The target is a malonyl-[acyl-carrier protein] O-methyltransferase from Pseudomonadota, or possibly one domain of it. The site combines exposed strands with neighbouring loops and a short helix, and the binder is a 66-residue minibinder. All structures and outcomes here come from a prediction model, not from measurement, and real binding may differ.

Target sequence: MSKQAVRRSFDRAATSYDAAATLQRQVCHLLLGTLDATAPARILDAGCGTGHALGLLARRWPQARIAAADFAPAMVAAAGGGRIPGICADIESLPFADASFDLYWSNLSFQWCDAGRGIGEAARVLAPGGLLAVSSLAPGTLAELDSAFAGTDRHRHVLALPPADDLAAACVDFGLTAVRLIHQTLRIHHRELRSLLRELKALGANQLLGPRRPGLMGRQTWQTVEQRYEAMRETAGLPATFEVVLCLATKPTS

Starting binder: SPEREVRMHAPNLADVVFLLSLILPPRVVARLQGELEGRVEPDEDTPAVDVYNEEDPEKSRIRFIR

Folding the sequences together gives this model.
């Protein structure tokens, strides 16, 4: 997947991001709940989106200075209602000086990038003793949708996500310590398949759905997918599974 | 070093200076702050800075020229 295609997808999603932020909000609270008695002076929200986390971070640490970064210019412009300073940047190549932050925070952004490059930059911009807190998506995400599309054509319909262990391995490779990897399965229910697809599009996560074949998915093929998905219905609705990974680490003091 | 363009959005000058302090050495930030506040004349040895435009955030850019 090209970085340009990912960028365009996130740019289109910025205007509807808050409306479909249920997954983002749930994971943000999970990640925030892993952080204990610390008082970071400078916080980076890397891959900030429209800034849902920014308000929570500012309330949790009201004395902290927060900078936001996102590859999508529209996301940075909207971050924190325009009140949090931000930079349009690729989290694989940040413009920040070494040792600039006491907390590196990234919520549901690393699934789009190379873990080695992203973690390498996080380790670089963290000050000694600084904390890394990253959430991402792992294989098994959207397994229901992947199953419903199985055998309908020769294309992958859910993008292969990187193994969860890649984040932890990158942390070790760049000298971070106290590395923790927490796996959390989330099941979010939708009334119908169309609602799930709208939420994915609104999150810019339609890039998790592989390229569609030129021509078209015929009416009968689509009906087959809908019927297969409907067979998975639970009392709460049509399930969508997200395999969430939380990665925590510390930059050594020396 | 290659020229680096950094696009930023900030609600006020203090936040522009904060972002600059995360990117540039303290001496350069102090000089740029003086230029942005109108206390010193621009210097060819410091990066060019476009001040944040609240009416058009897409025009707020910083270029580093070497």
């Amino acid at each position: 997947m090209s970085k340009q295609a990912v960028r365009r997808s996130f740019d289109r999603a910025a205007t509807s991001y808050d409306a479909a932020a249920t997954l983002q909000r749930q994971v943000c609270h999970l990640l925030l709940g892993t952080l204990d008695a610390t008082a970071p002076a400078r916080i980076l929200d890397a891959g900030c989106g429209t800034g849902h986390a920014l308000g929570l971070l500012a309330r949790r640490w009201p004395q902290a200075r927060i900078a936001a970064a996102d590859f999508a210019p529209a996301m940075v412009a909207a971050a924190g209602g325009g009140r949090i300073p931000g930079i349009c940047a690729d989290i694989e190549s940040l413009p920040f000086a070494d040792a600039s932050f006491d907390l590196y925070w990234s919520n549901l952004s690393f699934q789009w990038c190379d873990a080695g490059r992203g973690i390498g930059e996080a380790a670089r911009v963290l000050a000694p003793g600084g904390l890394l807190a990253v959430s991402s998506l792992a294989p098994g995400t959207l397994a229901e949708l992947d199953s419903a599309f199985a055998g309908t054509d020769r294309h992958r319909h859910v993008l292969a996500l990187p193994p969860a262990d890649d984040l932890a391995a990158a942390c070790v490779d760049f000298g971070l310590t106290a590395v923790r990897l927490i796996h959390q399965t989330l099941r979010i229910h939708h009334r119908e398949l169309r609602s799930l697809l709208r939420e994915l599009k609104a999150l810019g996560a339609n890039q998790l759905l592989g390229p569609r074949r030129p021509g078209l998915m015929g009416r009968q093929t689509w009906q087959t997918v809908e019927q297969r998905y409907e067979a998975m219905r639970e009392t709460a609705g049509l399930p969508a599974t997200f395999e969430v990974v939380l990665c925590l680490a510390t930059k050594p003091t020396s | 070093s290659p020229e680096r363009e950094v696009r930023m959005h900030a609600p006020n000058l203090a936040d522009v200076v904060f972002l600059l302090s995360l990117i540039l050495p303290p001496r350069v930030v102090a000089r740029l702050q003086g230029e942005l506040e109108g206390r010193v004349e621009p210097d060819e040895d410091t990066p060019a800075v476009d001040v944040y435009n609240e009416e058009d955030p897409e025009k707020s850019r910083i270029r580093f020229i070497r």

Each mutant is built on and compared with the reference, the best design so far. Swapped residues are the binder's, and the partners they touch are the target's.

Problem: M8 grazes G86 and I87, while F18 rests against R65, I66, A67 and P85. Is M8Q/F18Y predicted to be a stronger or weaker candidate?

Solution: Much weaker, it seems, with no reliable placement on the target. Both swaps add polar groups, which may be costly to bury.

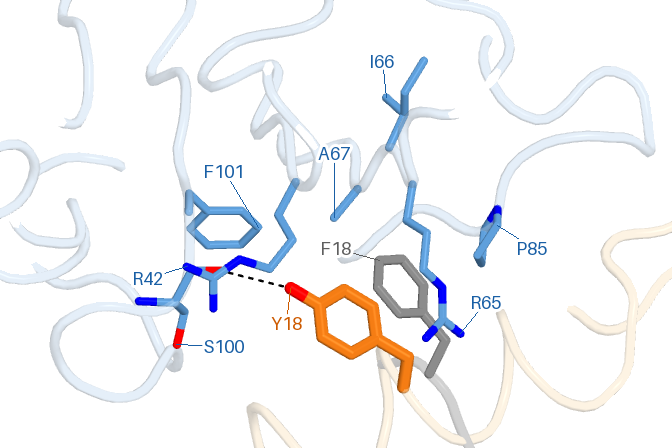
F18Y near target R65, I66, A67 and P85, with the old side chain gray, the new one orange and target residues blue. Dashes in these pictures mark polar contacts in a single prediction; the description keeps to bonds found in a majority of the models.

Problem: R4 hydrogen-bonds to the backbone of S93 and L94 and leans on P95; A10 brushes P85. Does R4W/A10M disrupt predicted association?

Solution: Yes, severely, leaving no trustworthy pose. Tryptophan probably cannot reproduce arginine's hydrogen bonds, and methionine may crowd the loop.

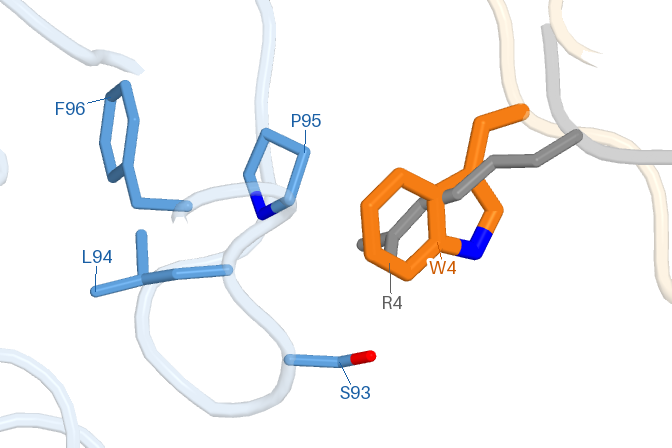
R4W, overlaid on the reference pose, near target S93, L94 and P95.

Problem: Binder R7 lies against C88 and pairs with its backbone; S21 skims R42. Is R7N/S21D expected to bind less or more avidly?

Solution: Less avidly. N7 keeps the backbone bond but loses the packing, D21 finds no lasting partner, and R4's bonds to S93 and L94 disappear. Asparagine may be too short and polar to cover C88.

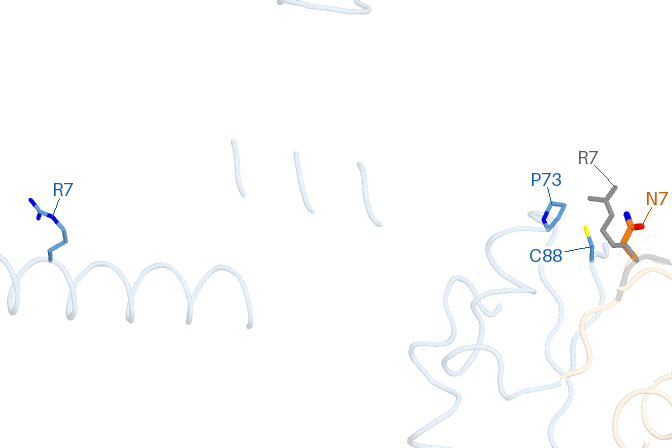
R7N near target P73 and C88.

Problem: Binder R7 meets C88, and P11, in a loop, rests on R83. Does R7N/P11W make the modelled binder stick better?

Solution: No, predicted binding is far worse, and the pose is uncertain. R7N did less harm alongside S21D, so suspicion falls on replacing a loop-stiffening proline with a bulky ring.

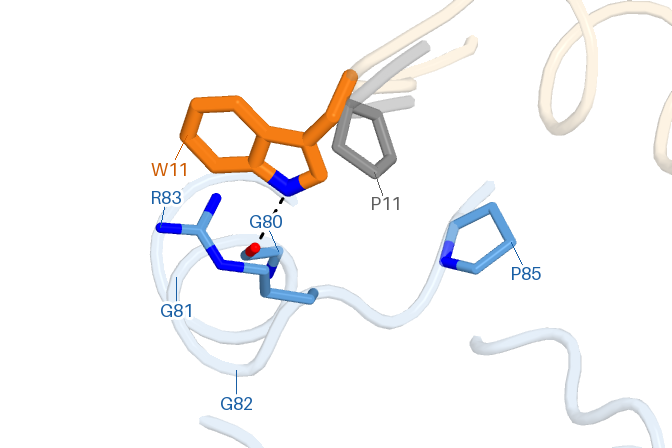
P11W near target G82, R83 and P85.

Problem: M8 grazes G86 and I87, and L19, in the first helix, sits over P85, G86 and I87. In which direction does M8N/L19W push predicted binding?

Solution: Sharply downward, with no dependable placement. Tryptophan may be too large to lie so close to the target backbone, though asparagine could also hurt.

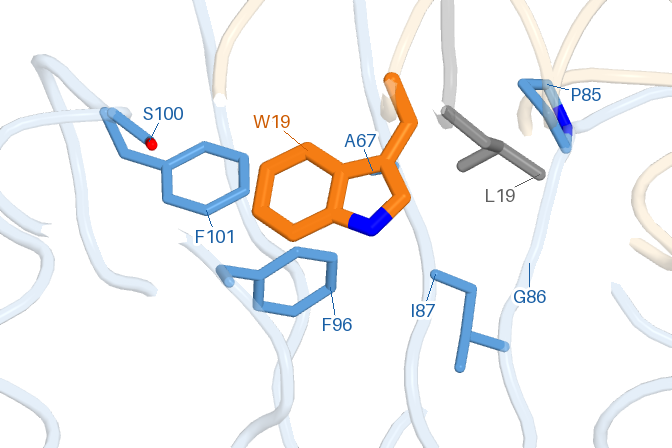
L19W, overlaid on the reference pose, near target P85, G86 and I87.

Problem: Binder R7 contacts C88, while E35 has no regular partner. Would R7E/E35W be a stronger or weaker candidate in the model?

Solution: Far weaker, it seems, and its position is unresolved. Glutamate may suit the nonpolar surface at C88 poorly, but E35W's share is unknown.

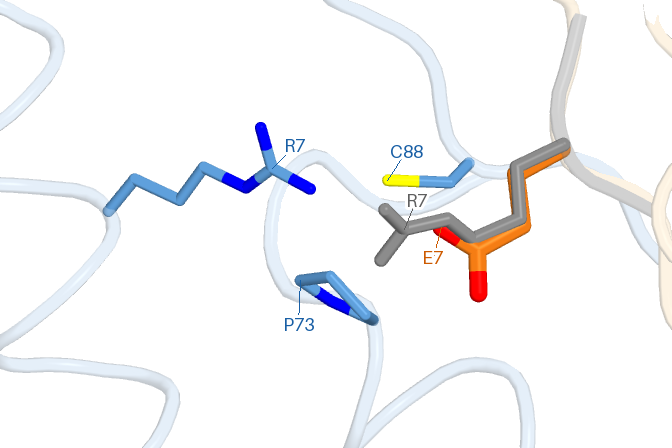
Binder R7E near the target's R7, P73 and C88.

Problem: H9 touches V76 and A77 and pairs with G86's backbone; F18 covers R65, I66, A67 and P85. Is H9L/F18I expected to disrupt association?

Solution: Yes, badly, and no convincing complex emerges. Both swaps trade flat rings for branched chains, which may cover these surfaces less well.

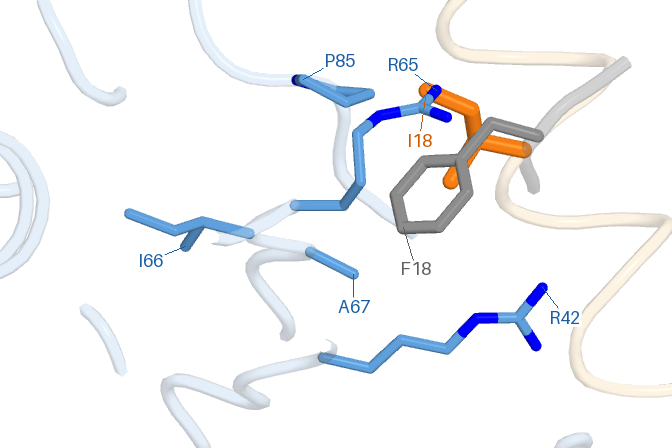
F18I, overlaid on the reference pose, near target R65, I66, A67 and P85.

Problem: Binder R7 lies against C88, and H9 against V76 and A77. Is R7L/H9F predicted to bind less or more avidly?

Solution: More avidly, and it becomes the reference. L7 and F9 keep the old contacts, including the backbone bonds to C88 and G86, and both reach P73. Binder I23 also gains F96. Greasier side chains plausibly suit this nonpolar patch, though neither swap can be credited alone.

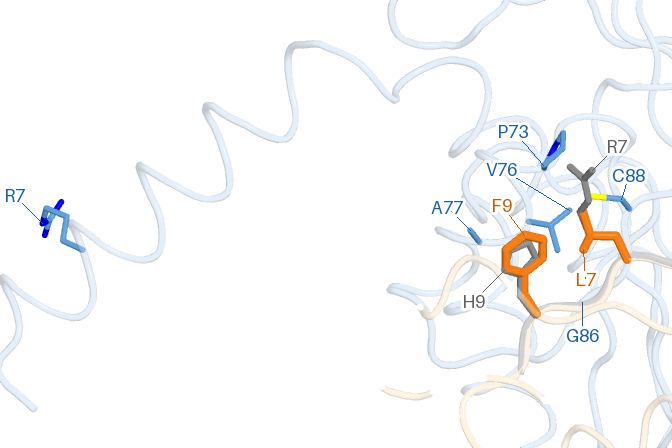
R7L and H9F near target P73, V76, A77, G86 and C88.

Problem: F9 now touches P73, V76 and A77, and L19 covers P85, G86 and I87. Does F9L/L19F make the modelled binder stick better?

Solution: No, predicted binding is much worse, with no credible pose. Exchanging the two side chains preserves composition, so shape probably matters as well as greasiness.

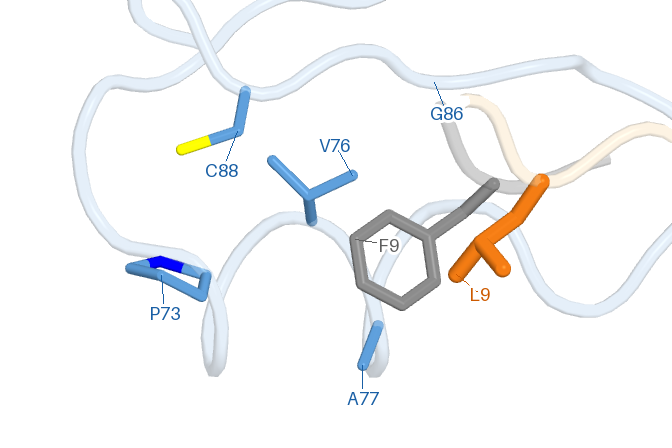
F9L near target P73, V76 and A77.

Problem: F18 rests on R65, A67 and P85, beside L19 on P85, G86 and I87. Which way does F18H/L19F push predicted binding?

Solution: Steeply downward, and the placement is doubtful. Histidine offers a smaller, more polar ring, while phenylalanine may overfill leucine's space.

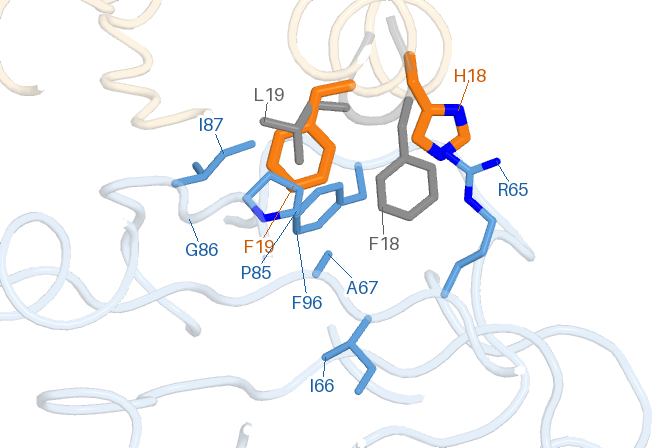
F18H and L19F near target R65, A67, P85, G86 and I87.

Problem: M8 now leans on I87, and A10 brushes P85. Is M8A/A10R predicted to be a stronger or weaker candidate?

Solution: Much weaker, it seems, without a settled pose. Alanine probably uncovers I87, and arginine may be too bulky beside P85.

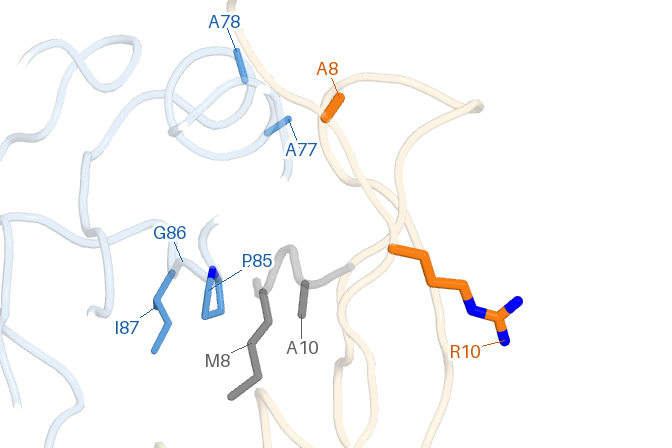
M8A and A10R, overlaid on the reference pose, near target P85, G86 and I87.

Problem: A30, in the second helix, and D50, in the second strand, make no lasting target contact. Does A30R/D50L disrupt predicted association?

Solution: No, it is promoted, and this mutant becomes the reference. Neither new residue engages the target, so contacts do not explain the gain. Leucine suits strands better than aspartate and might steady the fold.

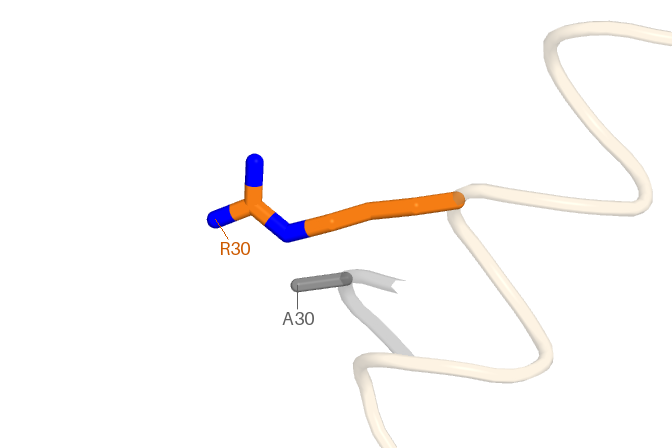
A30R, with no target residue close enough to draw.

Problem: F18 lies against R65, I66, A67 and P85, while loop residue D45 has no regular partner. Is F18W/D45R expected to bind less or more avidly?

Solution: About equally avidly, so the reference stays. W18 keeps the same partners, suggesting that a large, mostly nonpolar ring fits here. R45 hydrogen-bonds to A77's backbone and touches A77 and G82, R4 adds a bond to S93, and P11 reaches P85, all without a net predicted gain.

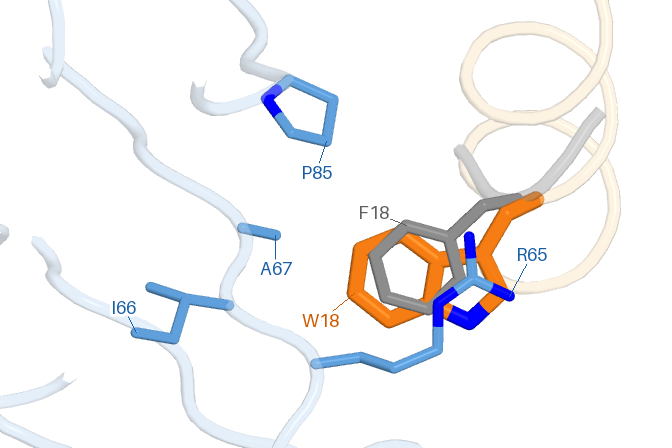
F18W near target R65, I66, A67 and P85.

Problem: R4 hydrogen-bonds to S93's backbone and leans on P95; A10 brushes P85. Does R4E/A10V make the modelled binder stick better?

Solution: No, predicted binding is far worse. E4 loses hold of the target, V10 still only skims P85, and L19 slips off G86. Glutamate cannot donate hydrogen bonds to backbone carbonyls as arginine can, which likely contributes.

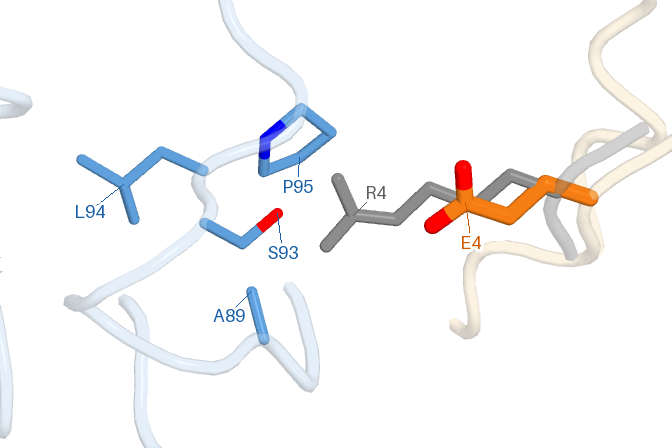
R4E near target S93, L94 and P95.

Problem: G38, in the second helix, has no steady partner, and Y52, in the second strand, grazes P95. In which direction does G38R/Y52L push predicted binding?

Solution: Upward, making this the reference. R38 stays clear of the target and L52 still just grazes P95, so contacts offer no explanation. Replacing glycine may firm up the helix.

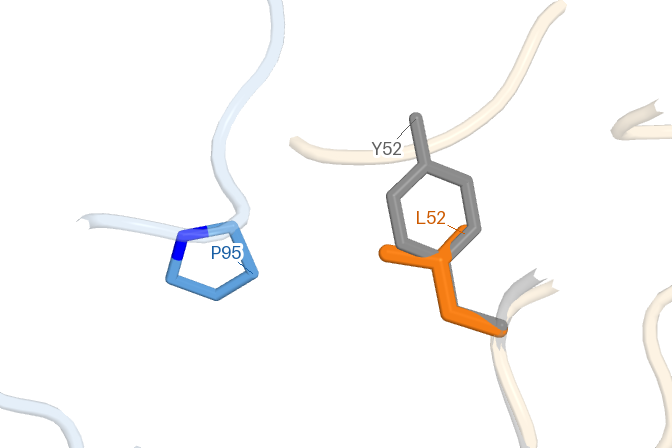
Y52L near target P95.

Problem: F9 touches V76 and A77 and pairs with G86's backbone; L19 covers P85, G86 and I87. On this reference, is F9L/L19F predicted to be a stronger or weaker candidate?

Solution: Far weaker again, it seems. This time L9 keeps its partners, F19 adds A67, and P11 gains G82. These contacts do not explain the drop, but added contact evidently need not mean better fit.

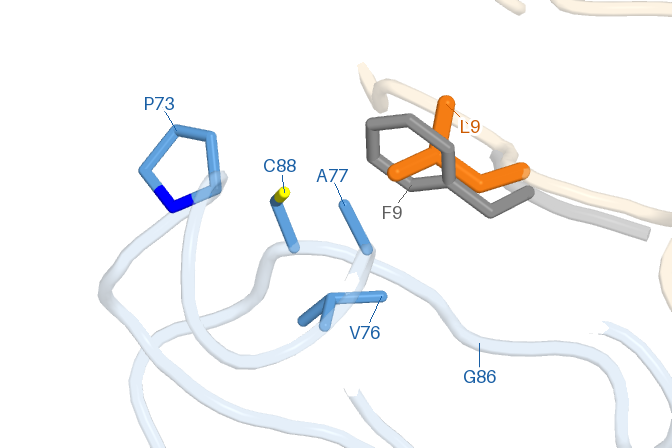
F9L near target V76, A77, G86 and C88.

Problem: F18 rests on R65 and P85, and L19 on P85, G86 and I87. Is F18L/L19S expected to disrupt association?

Solution: Yes, severely, with no reliable pose. Shrinking both neighbours probably strips the helix of much of its nonpolar grip.

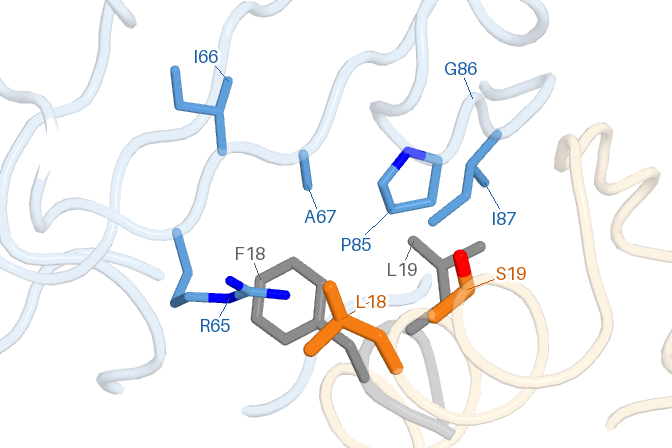
F18L and L19S near target R65, P85, G86 and I87.

The best design overall carries R7L/H9F, A30R/D50L and G38R/Y52L. It is predicted to bind far better than the start, and its interface is modelled with confidence.

Final binder: SPEREVLMFAPNLADVVFLLSLILPPRVVRRLQGELERRVEPDEDTPAVLVLNEEDPEKSRIRFIR

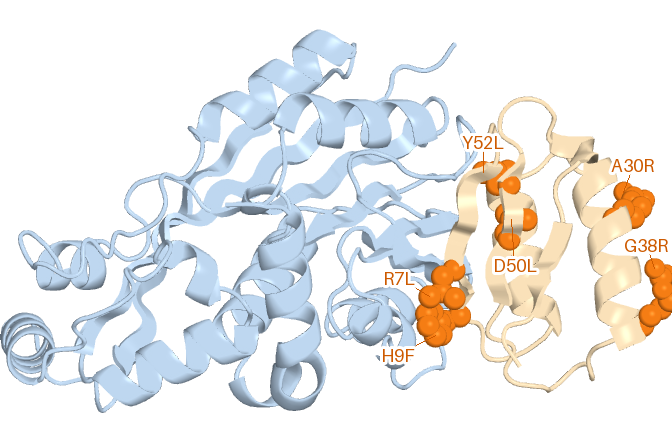
The final complex, with the target pale blue, the binder pale orange and side chains that differ from the start as orange spheres.

The predictions favor a binder strand that pairs with the backbone of target G86 and C88, with leucine at binder position 7 and phenylalanine at 9 covering target C88, V76 and A77. They favor keeping binder R4 for hydrogen bonding to target S93, along with M8, a small A10, and P11 against target R83.

On the binder's helix, they favor a large nonpolar aromatic at 18 over target R65 and P85, and leucine at 19 over target P85, G86 and I87. Binder D15 forms a salt bridge with target R65, and binder L22 and I23 cover the region around target F96, though these three were never varied. Swaps that make little or no target contact can also improve the prediction.

Since every swap came paired, the warnings are tentative: the predictions disfavor losing arginine at binder position 4, asparagine or glutamate at 7, leucine at 9, smaller or more polar residues at 18, and either aromatics or serine at 19.